# Editing a minibinder against a Rho-binding antiterminator

Target, a Rho-binding antiterminator from a Saprospiraceae bacterium: MPDRTPYRPISCSFYDELELAALQQRLCLVHFRDEEGGELRVQSRIRQLLTRDGEEFLQLDTGEWVRLDRLIAIDDKRLEHYC

Starting binder, 94 residues: HRRRRLRRQFAEDLREAREALEEAIADGEVSREEKLEVARNFREALRSMLEYFEGLNISDEAVKAIFRQINDLDSEEAQRALFELLDVLERMAQ

Structure prediction before any mutation:
Amino acid sequence: MPDRTPYRPISCSFYDELELAALQQRLCLVHFRDEEGGELRVQSRIRQLLTRDGEEFLQLDTGEWVRLDRLIAIDDKRLEHYC
Amino acid sequence: HRRRRLRRQFAEDLREAREALEEAIADGEVSREEKLEVARNFREALRSMLEYFEGLNISDEAVKAIFRQINDLDSEEAQRALFELLDVLERMAQ
């Protein structure tokens, strides 16, 4: 399901942190913005990382998909600190 | 039984990772989509390895180095490093 805003790929170094977390299957505090712009914080593993139609997503334990450019942080690692 | 199935899964995941890597570099230029597909296959192979070798640990730095090489896949050095890694991992799956 496409987001209304154009997707911008996140930094490769932040993506590496997501790959590490997904590989480890550890519970993370996933901090992100929903489609309405509200901030959510969810304790979840990163179940999958998926690309669809040029956009990149992670899947939470609930089955919910989060487009990666809506991420704010994973645990103490903030997207804005990665270039 | 179970251990044999896990080894077979690990070997299959390595084969898929090698195929993805070979396909990604075949054209000379590697797209972001191809890099992400290679990364997905390597993640699955590493996960299968950790399931097969109970108690094996990979440092965070080693894992990030692998994915950094995939991101730099246009480099012949990165390509060589990843193929050498696959060679090592495939021997572990035997």

The site centres on a target helix carrying acidic Asp16, Glu17 and Glu19 beside hydrophobic Leu20 and Leu23. Nearby lie strand residues Gln48, Thr51 and Glu56, and a loop holding Pro9 and Ile10. The binder approaches with its second and third helices. All structures and outcomes here are model predictions, not experimental results.

## 1. L36N, R47F

Given L36N and R47F, predicted binding rises sharply. On the binder's second helix, Asn36 keeps leucine's contact with target Tyr15 and adds hydrogen bonds to Thr51 and Glu56, polar partners that plausibly suit an amide. Binder Phe47 trades a hydrogen bond to target Ala22's backbone for contact with Gln25. Both edits carry forward, their separate contributions unknown.

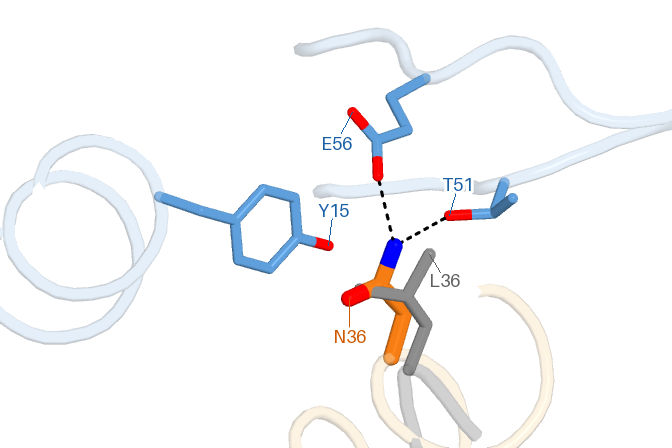
L36N beside target Tyr15, Thr51 and Glu56, with the old side chain gray, the new orange and target residues blue. Dashes in these pictures mark polar contacts in a single prediction; the discussion ignores those that don't recur across predictions.

## 2. R32K, E33S, K64E

Once R32K, E33S and K64E are introduced, the predicted interaction weakens greatly, with no reliable pose. Binder Arg32 had bonded to target Glu56 and Ile10's backbone, a span lysine may not manage, while binder Glu33 touched target Thr51. On the third helix, K64E reverses a charge paired with target Glu17, probably causing repulsion.

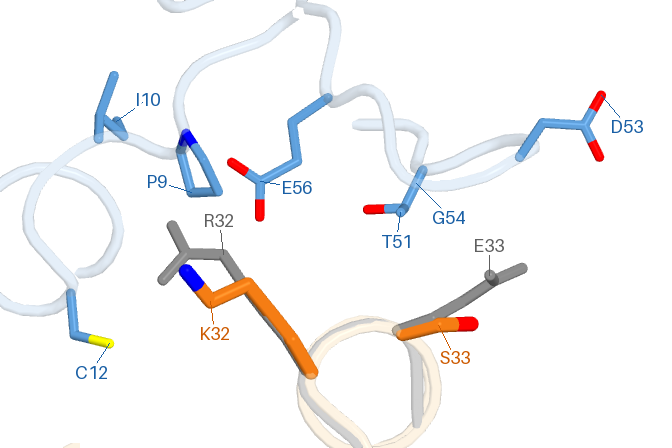
R32K and E33S overlaid on the earlier pose, near target Ile10, Thr51 and Glu56.

## 3. A39Q, F47I, F67A

One would expect the A39Q, F47I, F67A variant to bind far more weakly than the best design so far. Its placement is uncertain. Alanine cannot replace binder Phe67's bulk against target Asp16 and Glu19, and binder Gln39 may crowd Glu19. Isoleucine also replaces the ring touching target Gln25.

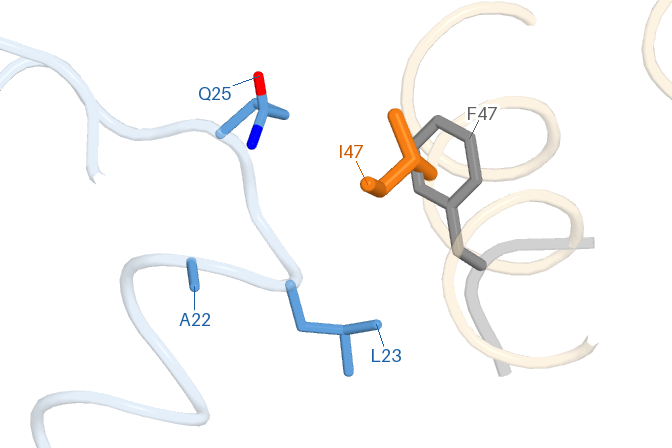
F47I near target Ala22, Leu23 and Gln25.

## 4. R32I, K64L

With R32I and K64L, predicted binding drops steeply. The pose shifts: binder Ile32 meets target Thr51, and binder Leu64 lies against target Asp16, Glu19 and Leu20. The salt bridges to target Glu56 and Glu17 disappear, and a new one from binder Arg68 to target Asp16 apparently cannot compensate.

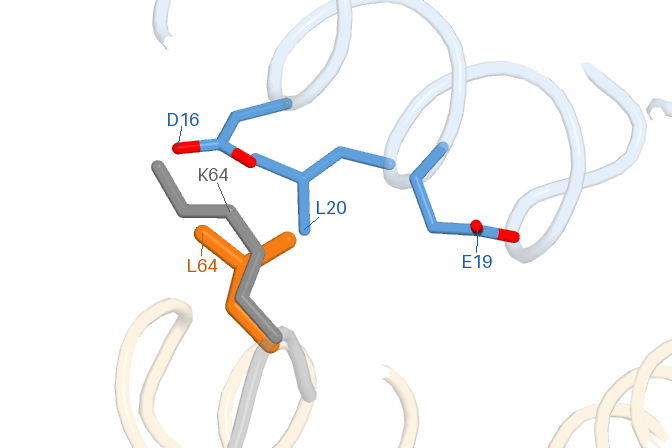
K64L near target Asp16, Glu19 and Leu20, with the old binder overlaid on the new pose.

## 5. R32V, V63F

Once R32V and V63F are made, the modelled interaction weakens. Binder Phe63 retains valine's contacts with target Leu20 and Leu23. Binder Val32 touches only target Thr51, so losing arginine's bonds to target Ile10 and Glu56 is a plausible cause.

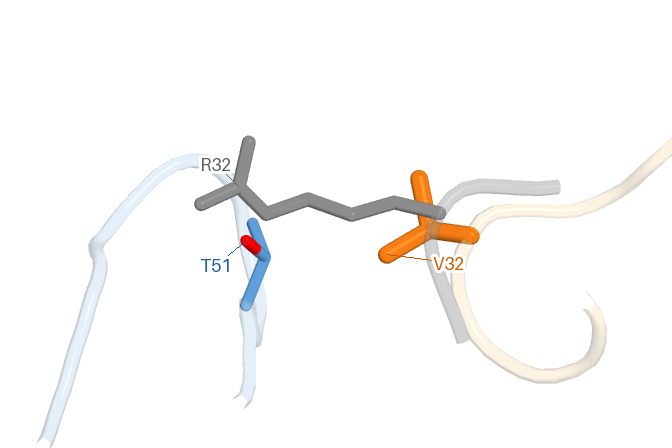
R32V beside target Thr51, with the old binder overlaid on the new pose.

## 6. R32Y, R43A, D60E

The R32Y, R43A, D60E variant is expected to bind much more weakly, and no trustworthy complex emerges. Besides Arg32, the binder loses Arg43, which lay along target Ala22 and Leu23, paired with Glu19 and hydrogen-bonded to Gln48. Lengthening binder Asp60 may also disturb its hydrogen bond to target Gln24.

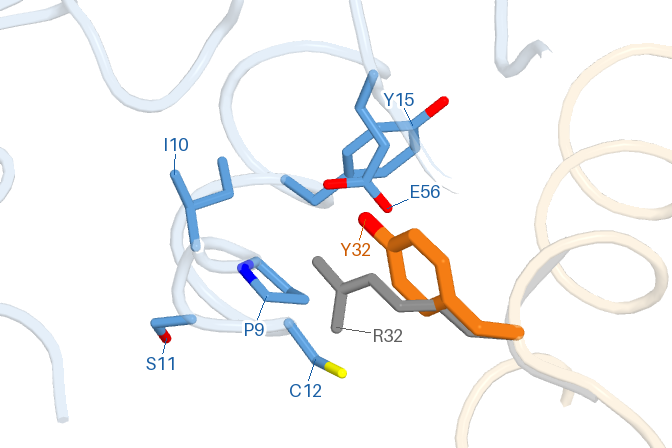
R32Y overlaid on the earlier pose, near target Pro9, Ile10 and Glu56.

## 7. N36R, A39R, K64R

Given N36R, A39R and K64R, computed binding falls greatly, leaving the pose unresolved. Added positive charge looks suited to this acidic site, but arginine may be too large to replace binder Asn36 beside target Thr51, or binder Ala39 beside target Glu19. Binder position 64 keeps its charge.

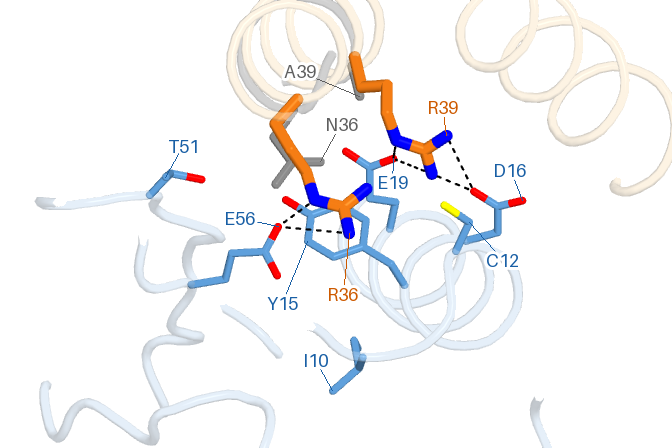
N36R and A39R near target Tyr15, Glu19, Thr51 and Glu56.

## 8. L46W, F47Q

Once L46W and F47Q are introduced, the predicted interaction weakens drastically, without a dependable pose. Binder Leu46 had rested against target Leu23, where tryptophan may not fit. Glutamine also removes the binder's aromatic contact with target Gln25.

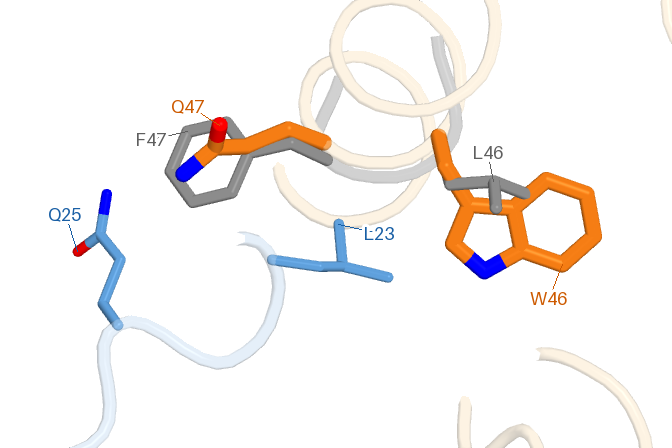
L46W and F47Q near target Leu23 and Gln25.

## 9. R32F, R43K

One would expect the R32F, R43K variant to bind far less tightly, and its position is unclear. Phenylalanine cannot pair with target Glu56. Lysine keeps the charge, but may not engage both target Glu19 and Gln48 as arginine's broad guanidinium group does.

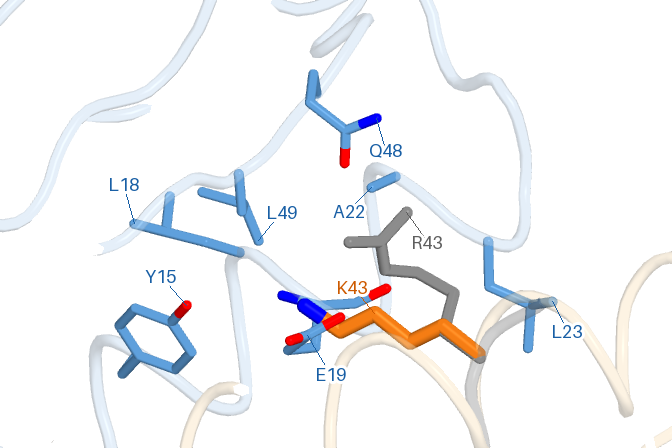
R43K overlaid on the earlier pose, near target Glu19, Leu23 and Gln48.

## 10. R43K, F67I

With R43K and F67I, predicted binding drops heavily and no convincing pose remains. Binder Arg32 is intact this time, which adds suspicion to Lys43. However, isoleucine branches near the backbone and may fit poorly where binder Phe67 met target Asp16 and Glu19.

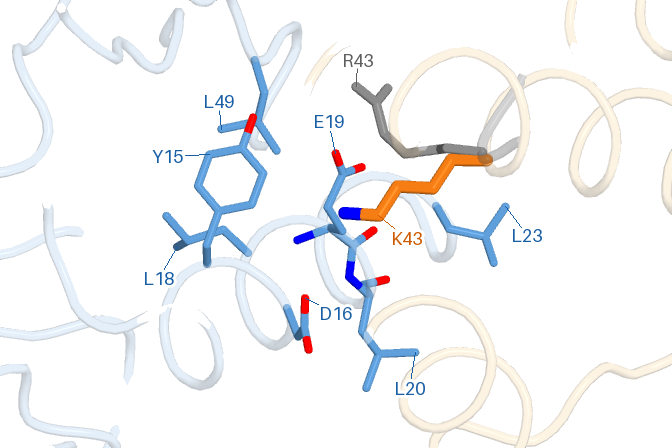
R43K overlaid on the earlier pose, near target Tyr15, Glu19 and Leu23.

## 11. F47R, F67L, N71R

Once F47R, F67L and N71R are introduced, the predicted interaction strengthens. Binder Arg71 still touches target Cys12 and replaces asparagine's hydrogen bond to target Asp16 with a salt bridge. Binder Leu67 preserves the contacts with target Asp16 and Glu19. The restored binder Arg47 touches target Gln25 and hydrogen-bonds to Leu23's backbone, while binder Arg40 now reaches target Gln48. Better polar pairing may explain the gain. All three edits carry forward.

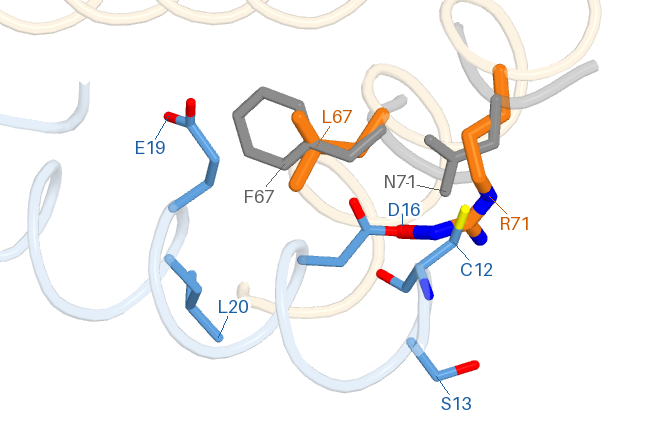
N71R and F67L near target Cys12, Asp16 and Glu19.

## 12. R32M, D60V

The R32M, D60V variant is expected to bind far more weakly than the new best design so far. Binder Met32 touches target Pro9, Gly54 and Glu56 but loses arginine's polar bonds. Binder Val60 only grazes target Leu20 and Gln24, losing the hydrogen bond to the latter. Nonpolar contact seems a poor substitute.

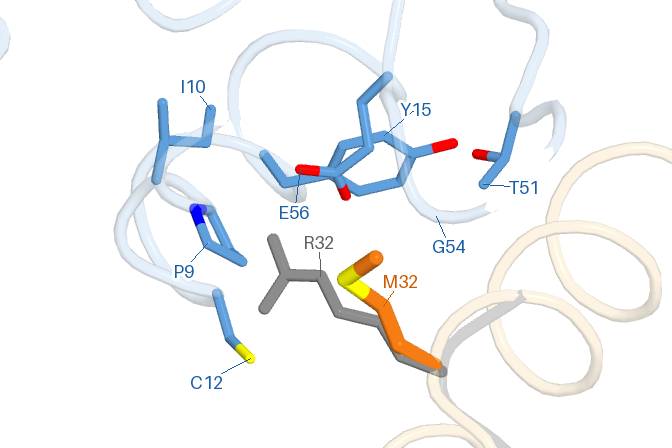
R32M near target Pro9, Ile10, Gly54 and Glu56.

## 13. E33Q, N36D, A39K

Given E33Q, N36D and A39K, modelled binding declines steeply, with no settled pose. Aspartate removes binder Asn36's hydrogen-bond donor and may repel target Glu56. Binder position 39 grows again, and E33Q neutralizes a side chain touching target Thr51.

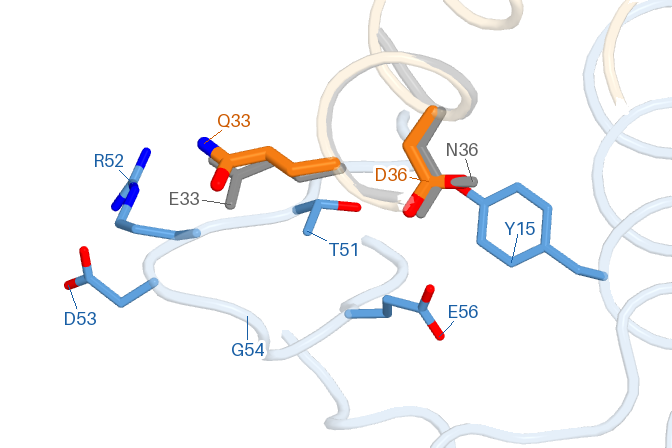
N36D and E33Q overlaid on the earlier pose, near target Tyr15, Thr51 and Glu56.

## 14. R32Q, R40K

Once R32Q and R40K are made, the computed interaction weakens greatly and the binder cannot be placed reliably. Glutamine can hydrogen-bond but lacks the charge to pair with target Glu56. Lysine may also alter binder Arg40's contact with target Gln48.

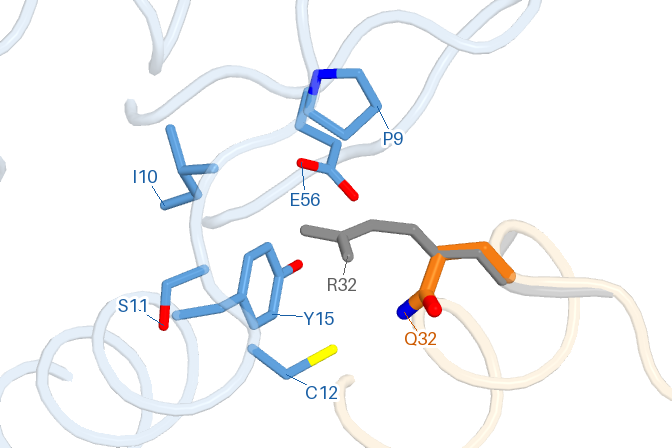
R32Q overlaid on the earlier pose, near target Pro9, Ile10 and Glu56.

## 15. R47F, V63I, L67F

One would expect the R47F, V63I, L67F variant to bind more weakly. Binder Ile63 and Phe67 keep their predecessors' partners on the target helix. Binder Phe47 touches target Leu23 and Gln25 but cannot hydrogen-bond to the backbone, and binder Arg40 leaves target Gln48. These losses may contribute, although Phe47 was part of variant 1's gain.

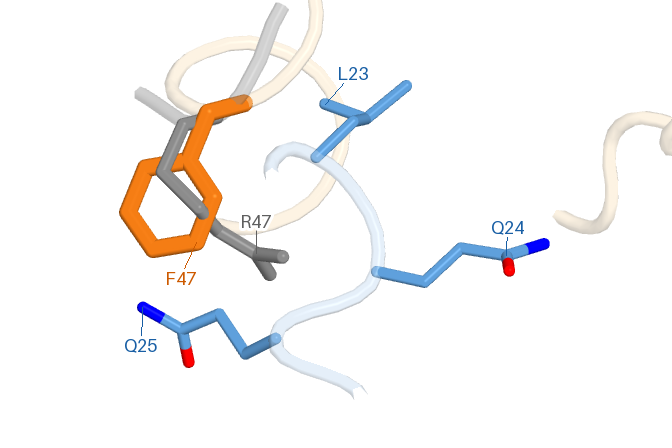
R47F near target Leu23, Gln24 and Gln25.

## 16. R32I, E44Q

With R32I and E44Q, predicted binding falls sharply and the pose is doubtful. Binder Glu44 had only brushed target Gln48, so the loss of binder Arg32's polar bonds seems the likelier cause.

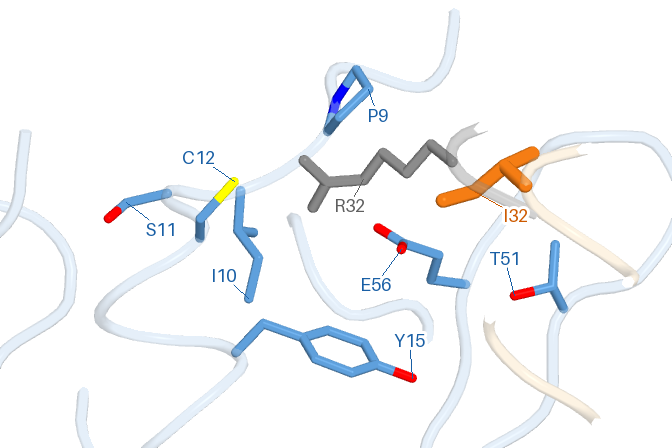
R32I near target Pro9, Ile10 and Glu56.

## 17. R43K, V63T

Once R43K and V63T are introduced, the predicted interaction weakens severely, with no credible pose. Lysine again may not reproduce arginine's hold on target Glu19 and Gln48. Threonine resembles valine in shape but brings a hydroxyl to hydrophobic target Leu20 and Leu23.

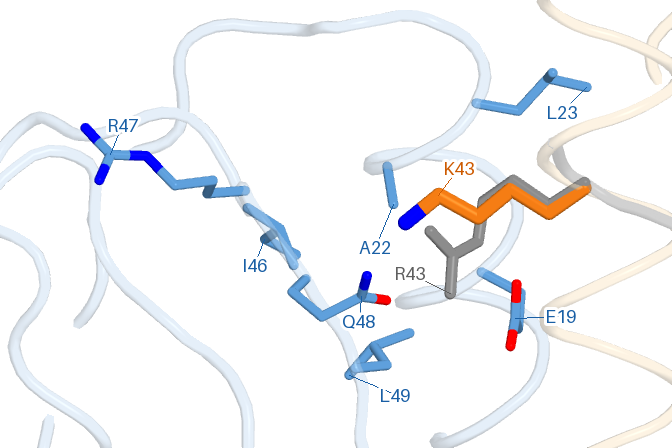
R43K overlaid on the earlier pose, near target Glu19, Leu23 and Gln48.

## What this target wants

The best design overall is variant 11, which differs from the start by L36N, F67L and N71R. It has a confidently modelled interface and is predicted to bind far better than the start.

Final binder: HRRRRLRRQFAEDLREAREALEEAIADGEVSREEKNEVARNFREALRSMLEYFEGLNISDEAVKAILRQIRDLDSEEAQRALFELLDVLERMAQ

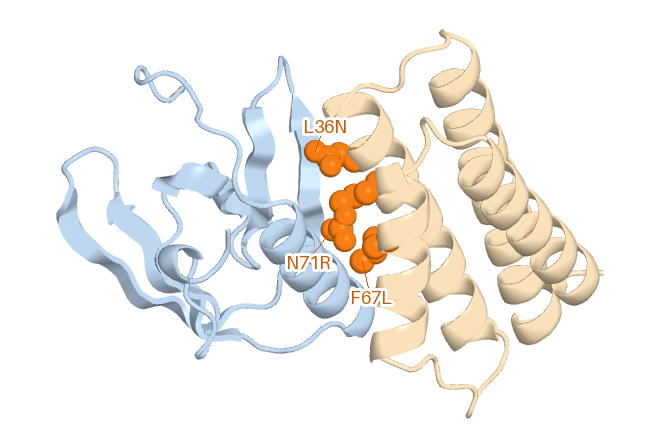
The final complex, with the target pale blue, the binder pale orange and side chains that differ from the start as orange spheres.

The predictions favor positive charges facing the target's acids: binder Arg32 with Glu56, Arg43 with Glu19, Lys64 with Glu17 and Arg71 with Asp16. Every variant replacing Arg32 or Arg43 fares worse, even with lysine, though no edit is tested alone.

They also favor hydrogen bonds from binder Asn36 to target Thr51 and Glu56, from binder Asp60 to target Gln24, and from binder Arg47 to target Leu23's backbone. Modest hydrophobic side chains complete the interface: binder Leu46 and Val63 against the target's leucines, and binder Leu67 along the target helix.

The predictions argue against enlarging binder Ala39 or Leu46, placing acids at binder positions 36 or 64, and trading salt bridges for nonpolar contact.